# Substitutions in a minibinder against intracellular protease 1

The target is intracellular protease 1, of the PfpI family.

Target sequence: MAGELNGRRVAILAADGVERVELEQPRRALDDAGARTDVVSITSGEIQARDHDLEDAGTFGVDRLVGAASVDDYDALLLPGGTVNPDKLRMEPAAVAFVRDFVQSGKPVASICHGPWNFVEADVARGRRLTSWPSVRTDLRNAGAEVVDEEVVTDGNITTSRSPEDLPAFCARIVQEFARTPQTAGVGGGS

Starting minibinder: SEAAARAELRRLWYAFANRPSPETGQALRDWLERYPDIPVAPDVLRIFEREYRRQLRLAAARR

The two are predicted to dock like this:
Amino acid sequence: MAGELNGRRVAILAADGVERVELEQPRRALDDAGARTDVVSITSGEIQARDHDLEDAGTFGVDRLVGAASVDDYDALLLPGGTVNPDKLRMEPAAVAFVRDFVQSGKPVASICHGPWNFVEADVARGRRLTSWPSVRTDLRNAGAEVVDEEVVTDGNITTSRSPEDLPAFCARIVQEFARTPQTAGVGGGS
Amino acid sequence: SEAAARAELRRLWYAFANRPSPETGQALRDWLERYPDIPVAPDVLRIFEREYRRQLRLAAARR
Repeated sequence: MAGELNGRRVAILAADGVERVELEQPRRALDDAGARTDVVSITSGEIQARDHDLEDAGTFGVDRLVGAASVDDYDALLLPGGTVNPDKLRMEPAAVAFVRDFVQSGKPVASICHGPWNFVEADVARGRRLTSWPSVRTDLRNAGAEVVDEEVVTDGNITTSRSPEDLPAFCARIVQEFARTPQTAGVGGGS
Repeated sequence: SEAAARAELRRLWYAFANRPSPETGQALRDWLERYPDIPVAPDVLRIFEREYRRQLRLAAARR
């Protein structure tokens, strides 16, 4: 429903090589539901988007460096795919820590395609029921996840999907999941 | 033509990225050797080389 995410703040963690539609379409769904989204990254300025990993597809402006971001600043986390994007993120300690801390906070986290590679690096896949792009599934399984081949999977606070073809189901599910938890506690009852 | 070569690259990269193997890696390496003047993003090339080497090691271990 429109307005489901009014007042919610969502971090979109991505680096160069992000798959354009896997950032754009979820962001549009979140924006249409009333959320405020930030692109959080390992570099300032802009990140380079791609279609199918290879083709230049424009850029996205960076709103915050991940080293300056806190889980407390956001209500939910989105991890889009592209092969290069999560490969770069997993090499950056601040990005790995942000993913780990976000998952451990219990706040909603969503990831698609190769994005779940971040869960392997952050060591938060164990015991979770997840899906991903086919070639990532072995990595998730070796990290202790129960890997399934499903359009969209939610297990606790983590929602995953496989590929751009799953975007309609993914986008519908993340709007639901990002609405389920209370807004960030920084506005506690006394204020 | 360069356009045809790039279309072939997209197919070869998709095949390798979807199912990494000595065969899909060899096809992509052959393309790179055939078209050394057509640029490919360095970060894509680094991932390819790392994964192709891994696939060759796995195949050698099974022999």

Every structure and binding effect described here is computed rather than measured.

## R10K and D43T

In the starting design, which serves as the reference, binder Arg10 in helix 1 rests against target Leu54. Binder Asp43 in helix 3 touches target Val84 and forms salt bridges with target Arg50 and Lys88. Substituting lysine and threonine is predicted to diminish binding sharply. No reliable complex emerges. Losing the carboxylate between two basic residues is a plausible cause, though either substitution could contribute.

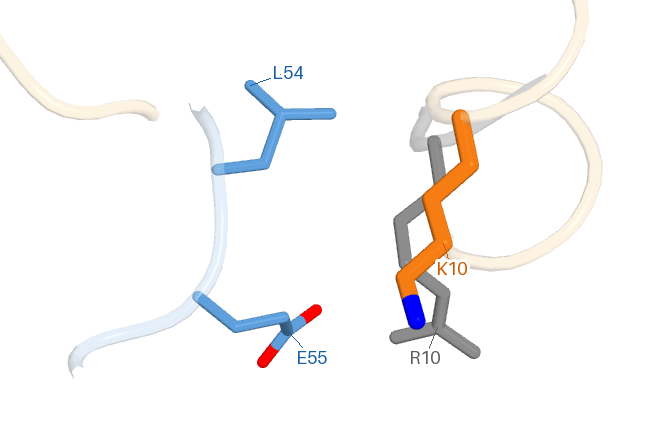
R10K beside target Leu54 and Glu55, with the old side chain gray, the new one orange and target residues blue. Throughout, dashed lines are the polar contacts of just the one model drawn; the description keeps to bonds found in a majority of the models.

## R50P

The binder's own Arg50, in helix 3, pairs with target Asp87 while lying near the like charge of target Arg90. With proline here, the design greatly underperforms in silico, and its placement on the target is uncertain. Proline cannot form the salt bridge and probably disturbs the helix too.

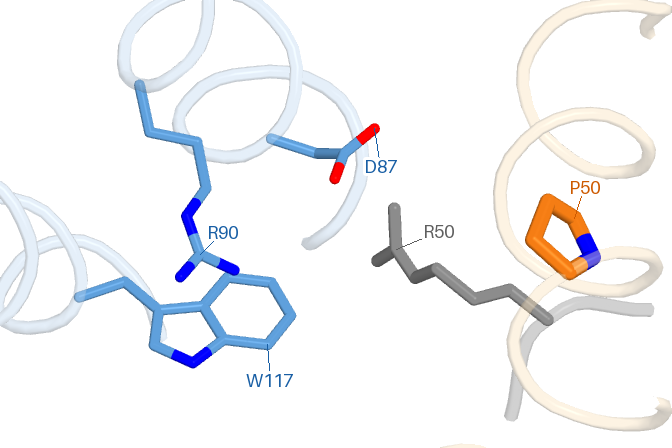
R50P with target Asp87, Arg90 and Trp117.

## D43P

Proline replaces binder Asp43, the partner of target Arg50 and Lys88. Predicted binding diminishes steeply, and no dependable binding mode is found. The likely costs are the missing negative charge and the constraint proline places on the backbone.

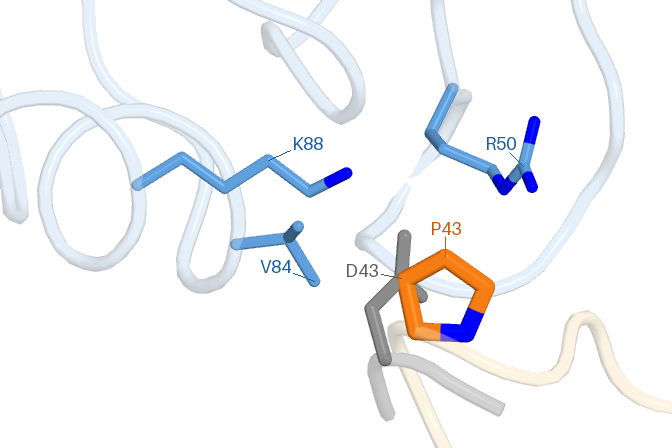
D43P with target Arg50, Val84 and Lys88.

## R10K and Y14R

In helix 1, binder Arg10 touches target Leu54, and binder Tyr14 lies against target Trp133. The double substitution underperforms the reference in silico. Lys10 forms a salt bridge with target Glu55, while Arg14 leaves the tryptophan and only grazes target His52. The new ion pair may be too little to repay the lost aromatic contact.

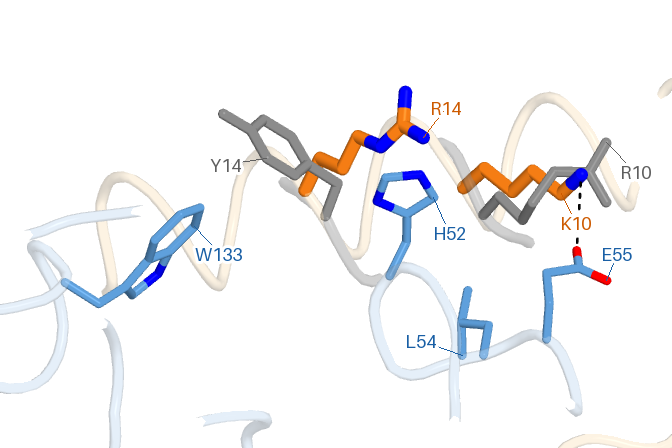
R10K and Y14R with target His52, Leu54, Glu55 and Trp133.

## L9P

Binder Leu9, in helix 1, makes a hydrophobic contact with target Leu54. Proline in its place is predicted to diminish binding severely. The complex cannot be modelled with confidence, probably because proline, lacking an amide hydrogen, disrupts a helix that presents several interface residues.

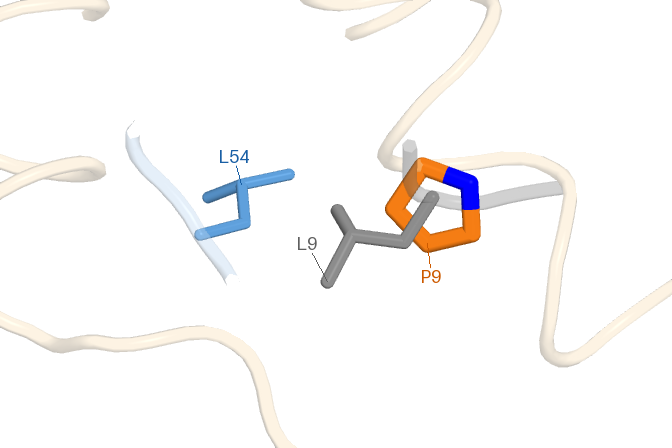
L9P with target Leu54.

## R10H

Histidine replaces binder Arg10 beside target Leu54. Predicted binding is essentially unchanged, and the starting design remains the reference. His10 keeps the leucine contact and hydrogen-bonds to target Glu55, which also gains a salt bridge from binder Arg6. These added contacts bring no evident benefit, perhaps because polar groups must give up water to pair.

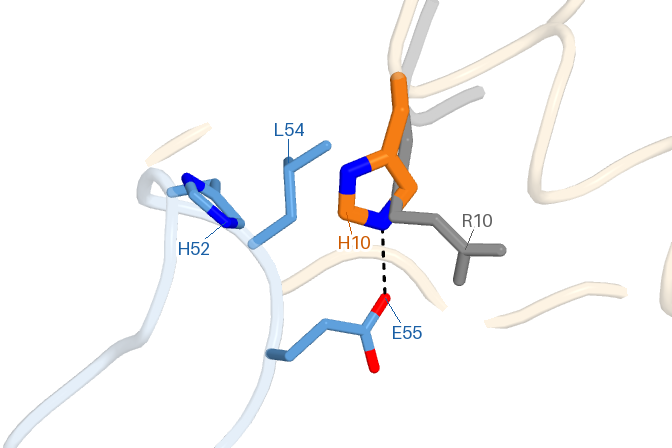
R10H with target His52, Leu54 and Glu55.

## W13F, Y14R, A17S and R50N

Along helix 1, binder Trp13 hydrogen-bonds to target Asp53 and lies against Asp53, Leu54 and Thr83. Binder Tyr14 touches target Trp133, and binder Ala17 has a backbone hydrogen bond with target Ser135. In helix 3, binder Arg50 pairs with target Asp87. Replacing all four gives a design that underperforms in silico, with no trustworthy bound arrangement. Phenylalanine lacks the indole hydrogen-bond donor and asparagine lacks arginine's charge, but the effects cannot be separated.

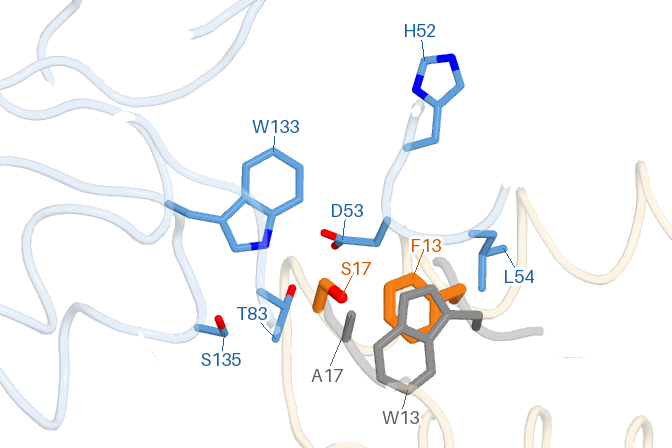
W13F and A17S with target His52, Asp53, Leu54, Thr83, Trp133 and Ser135.

## N18E

Binder Asn18, near the end of helix 1, touches target Trp133. Glutamate here is predicted to boost binding, and this design becomes the reference. Glu18 lies against target Pro134 instead, while binder Arg10 loses its contact with target Leu54. No salt bridge appears for the new carboxylate. Its longer reach may help, but the contacts do not clearly explain the gain.

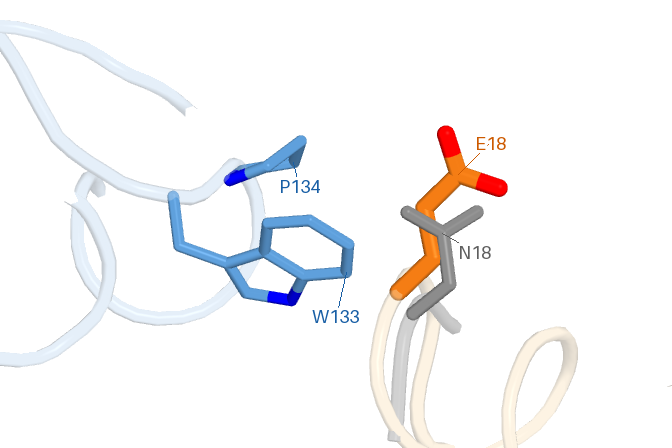
N18E with target Trp133 and Pro134.

## E18H and R50Y

Histidine replaces binder Glu18 at target Pro134, and tyrosine replaces binder Arg50 opposite target Asp87. In silico, the design underperforms by a wide margin. His18 touches target Trp133 and Pro134, and binder Asp43 and Val44 gain packing against target Lys88 and Leu54, respectively. Tyr50, however, finds no stable partner, which suggests that the lost salt bridge outweighs the extra packing.

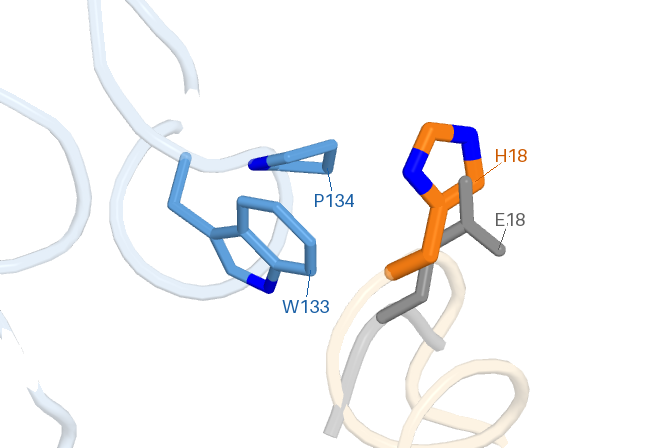
E18H with target Trp133 and Pro134.

## A17S and E18Y

In the reference, binder Ala17 has backbone hydrogen bonds with target Trp133 and Ser135, and binder Glu18 touches target Pro134. With serine and tyrosine, the design outperforms in silico, and both substitutions are carried forward.

Ser17 keeps the backbone bonds and adds a hydrogen bond to target Trp133, while Tyr18 covers target Trp133 and Pro134. Binder Arg10 trades a salt bridge with target Glu55 for a hydrogen bond to target His52. A closer fit to the target's Trp133 loop is a reasonable explanation, although neither substitution can be credited alone.

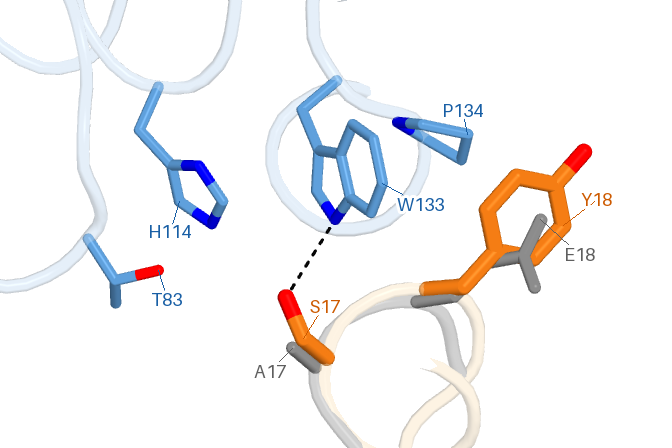
A17S and E18Y with target Thr83, His114, Trp133 and Pro134.

## S17Y, Y18M, A41W and R50N

Binder Ser17 and Tyr18 engage the target's Trp133 loop. Binder Ala41, in the loop before helix 3, just brushes target Arg50, and binder Arg50 pairs with target Asp87. Together, the four substitutions are predicted to diminish binding.

Tyr17 reaches target Thr83 and retains backbone bonding but loses serine's extra hydrogen bond, and Met18 preserves the loop contacts. Trp41 spreads over target Asp16, Gly17, Arg50 and Val84, whereas Asn50 has no lasting partner. Binder Arg54 gains a salt bridge with target Asp139, but binder Trp13 loses target Thr83 and binder Asp43 loses target Arg50. The bulky rings may be displacing established contacts.

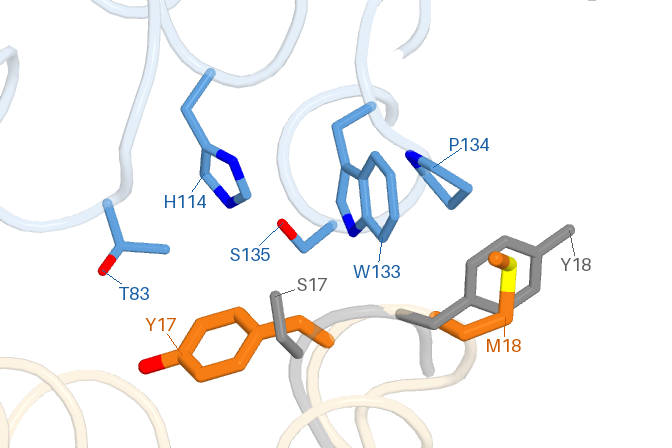
S17Y and Y18M with target Thr83, His114, Trp133, Pro134 and Ser135.

## L9F and Y18F

Phenylalanine replaces both binder Leu9, on target Leu54, and binder Tyr18, on target Trp133 and Pro134. The pair is predicted to diminish binding markedly. Both rings keep their predecessors' partners, and binder Arg10 exchanges its hydrogen bond to target His52 for contacts with target Leu54 and Glu55. These modest shifts do not account for so large a loss.

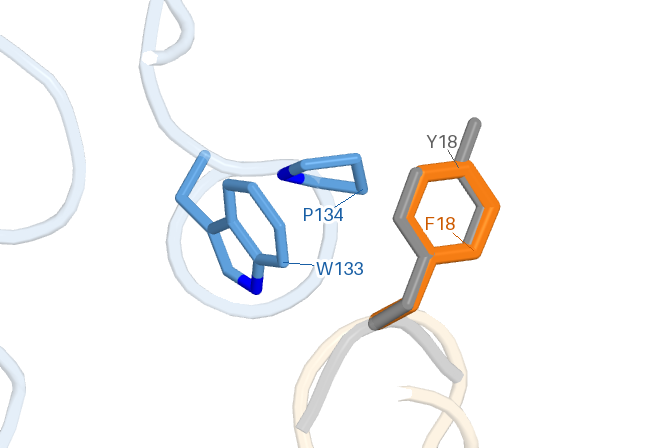
Y18F with target Trp133 and Pro134.

## R10K and D43E

In the reference, binder Arg10 hydrogen-bonds to target His52, and binder Asp43 bridges target Arg50 and Lys88 beside Val84. The design, with both charges conserved, underperforms in silico. Lys10 turns to pair with target Glu55, and Glu43 keeps target Val84 and Lys88 but loses Arg50. The shorter aspartate may fit better between the two basic residues, though the lysine could also matter.

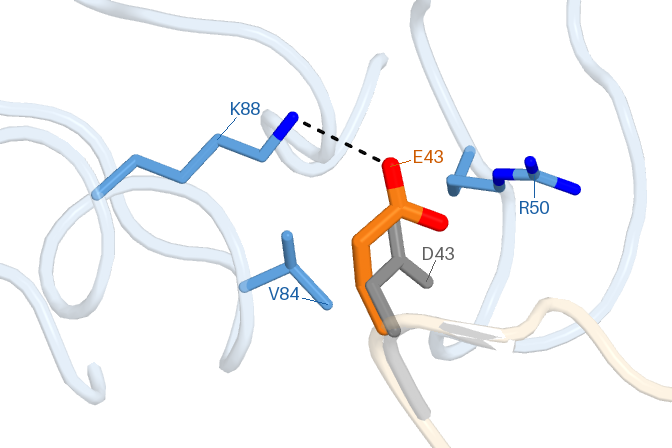
D43E with target Arg50, Val84 and Lys88.

## Y14F, Y18E, A41P and V44L

Binder Tyr14 touches target Trp133, and binder Tyr18 touches target Trp133 and Pro134. Binder Ala41 scarcely reaches target Arg50, and binder Val44, in helix 3, only skims target Arg50, Asp53, Leu54 and Val84. The combined substitutions are predicted to boost binding, and all four enter the reference.

Phe14 retains target Trp133, and Glu18 retains target Pro134. Pro41 settles against target Arg50 and Leu54, while Leu44 packs against target Asp53, Leu54, Thr83 and Val84. Filling this loosely occupied space is a likely source of the gain, though no substitution is isolated. This proline sits in a loop, where its rigid backbone is probably easier to accommodate than in a helix.

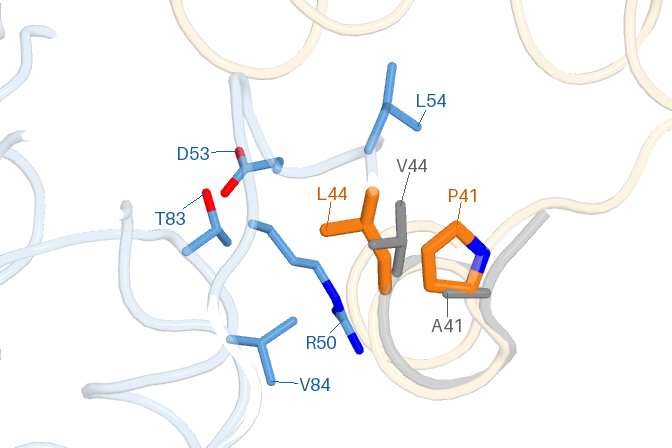
V44L and A41P with target Arg50, Asp53, Leu54, Thr83 and Val84.

## W13R, D30R, D43E and L44V

Binder Trp13 and Leu44 share the surface formed by target Asp53, Leu54 and Thr83, and binder Asp43 bridges target Arg50 and Lys88. Binder Asp30, in helix 2, has no persistent contact with the target. Substituting all four diminishes predicted binding substantially.

Arg13 forms a salt bridge with target Asp53 and hydrogen-bonds to the backbone of target His52, but no longer touches Thr83. Val44 retains only target Asp53, Glu43 loses target Arg50, and Arg30 remains unengaged. Binder Arg54 gains a salt bridge with target Asp139 as binder Arg6 loses one with target Glu55. The new polar contacts appear insufficient to offset the thinner central packing.

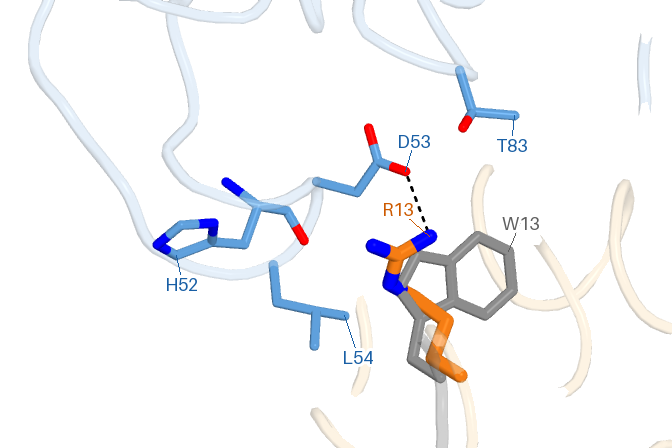
W13R with target His52, Asp53, Leu54 and Thr83.

## What the target wants from a binder

The best design carries Y14F, A17S, N18E, A41P and V44L. It far outperforms the starting design in silico, and its interface is predicted with confidence.

Final sequence: SEAAARAELRRLWFAFSERPSPETGQALRDWLERYPDIPVPPDLLRIFEREYRRQLRLAAARR

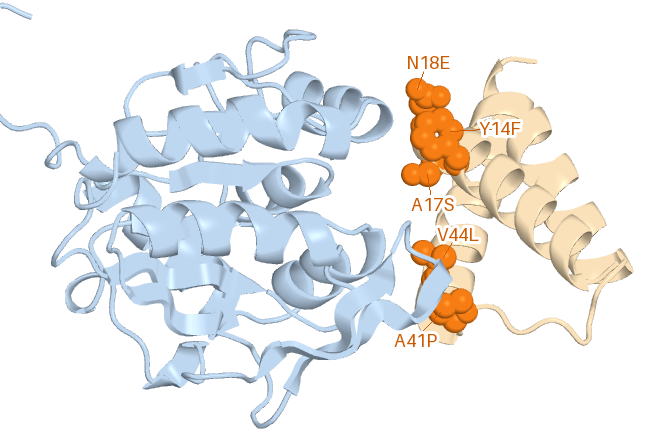
The final complex, with the target pale blue, the binder pale orange and side chains that differ from the start as orange spheres.

The predictions favor a well-filled hydrophobic centre over target Leu54, Thr83 and Val84, supplied by binder Leu9, Trp13, Pro41, Leu44 and Ile47, with Trp13 also hydrogen-bonding to target Asp53. At the target loop from Trp133 to Ser135, they favor an aromatic ring at binder position 14 and a small hydrogen-bonding residue at 17. Glutamate at 18 is the only substitution predicted to help on its own, although tyrosine there also appears in an improved design.

Complementary charges flank this centre, with binder Asp43 between target Arg50 and Lys88, and binder Arg50 opposite target Asp87. Every design that replaces either fares worse in silico. Binder position 10 accepts arginine or histidine near target Glu55.

The predictions disfavor proline at the helical binder positions 9, 43 and 50. On the weaker evidence of combined substitutions, they also disfavor replacing Trp13, lysine at 10, arginine at 14, and large rings at 9, 17 or 41. Overall, they favor filling loose space while preserving the central packing and the flanking salt bridges.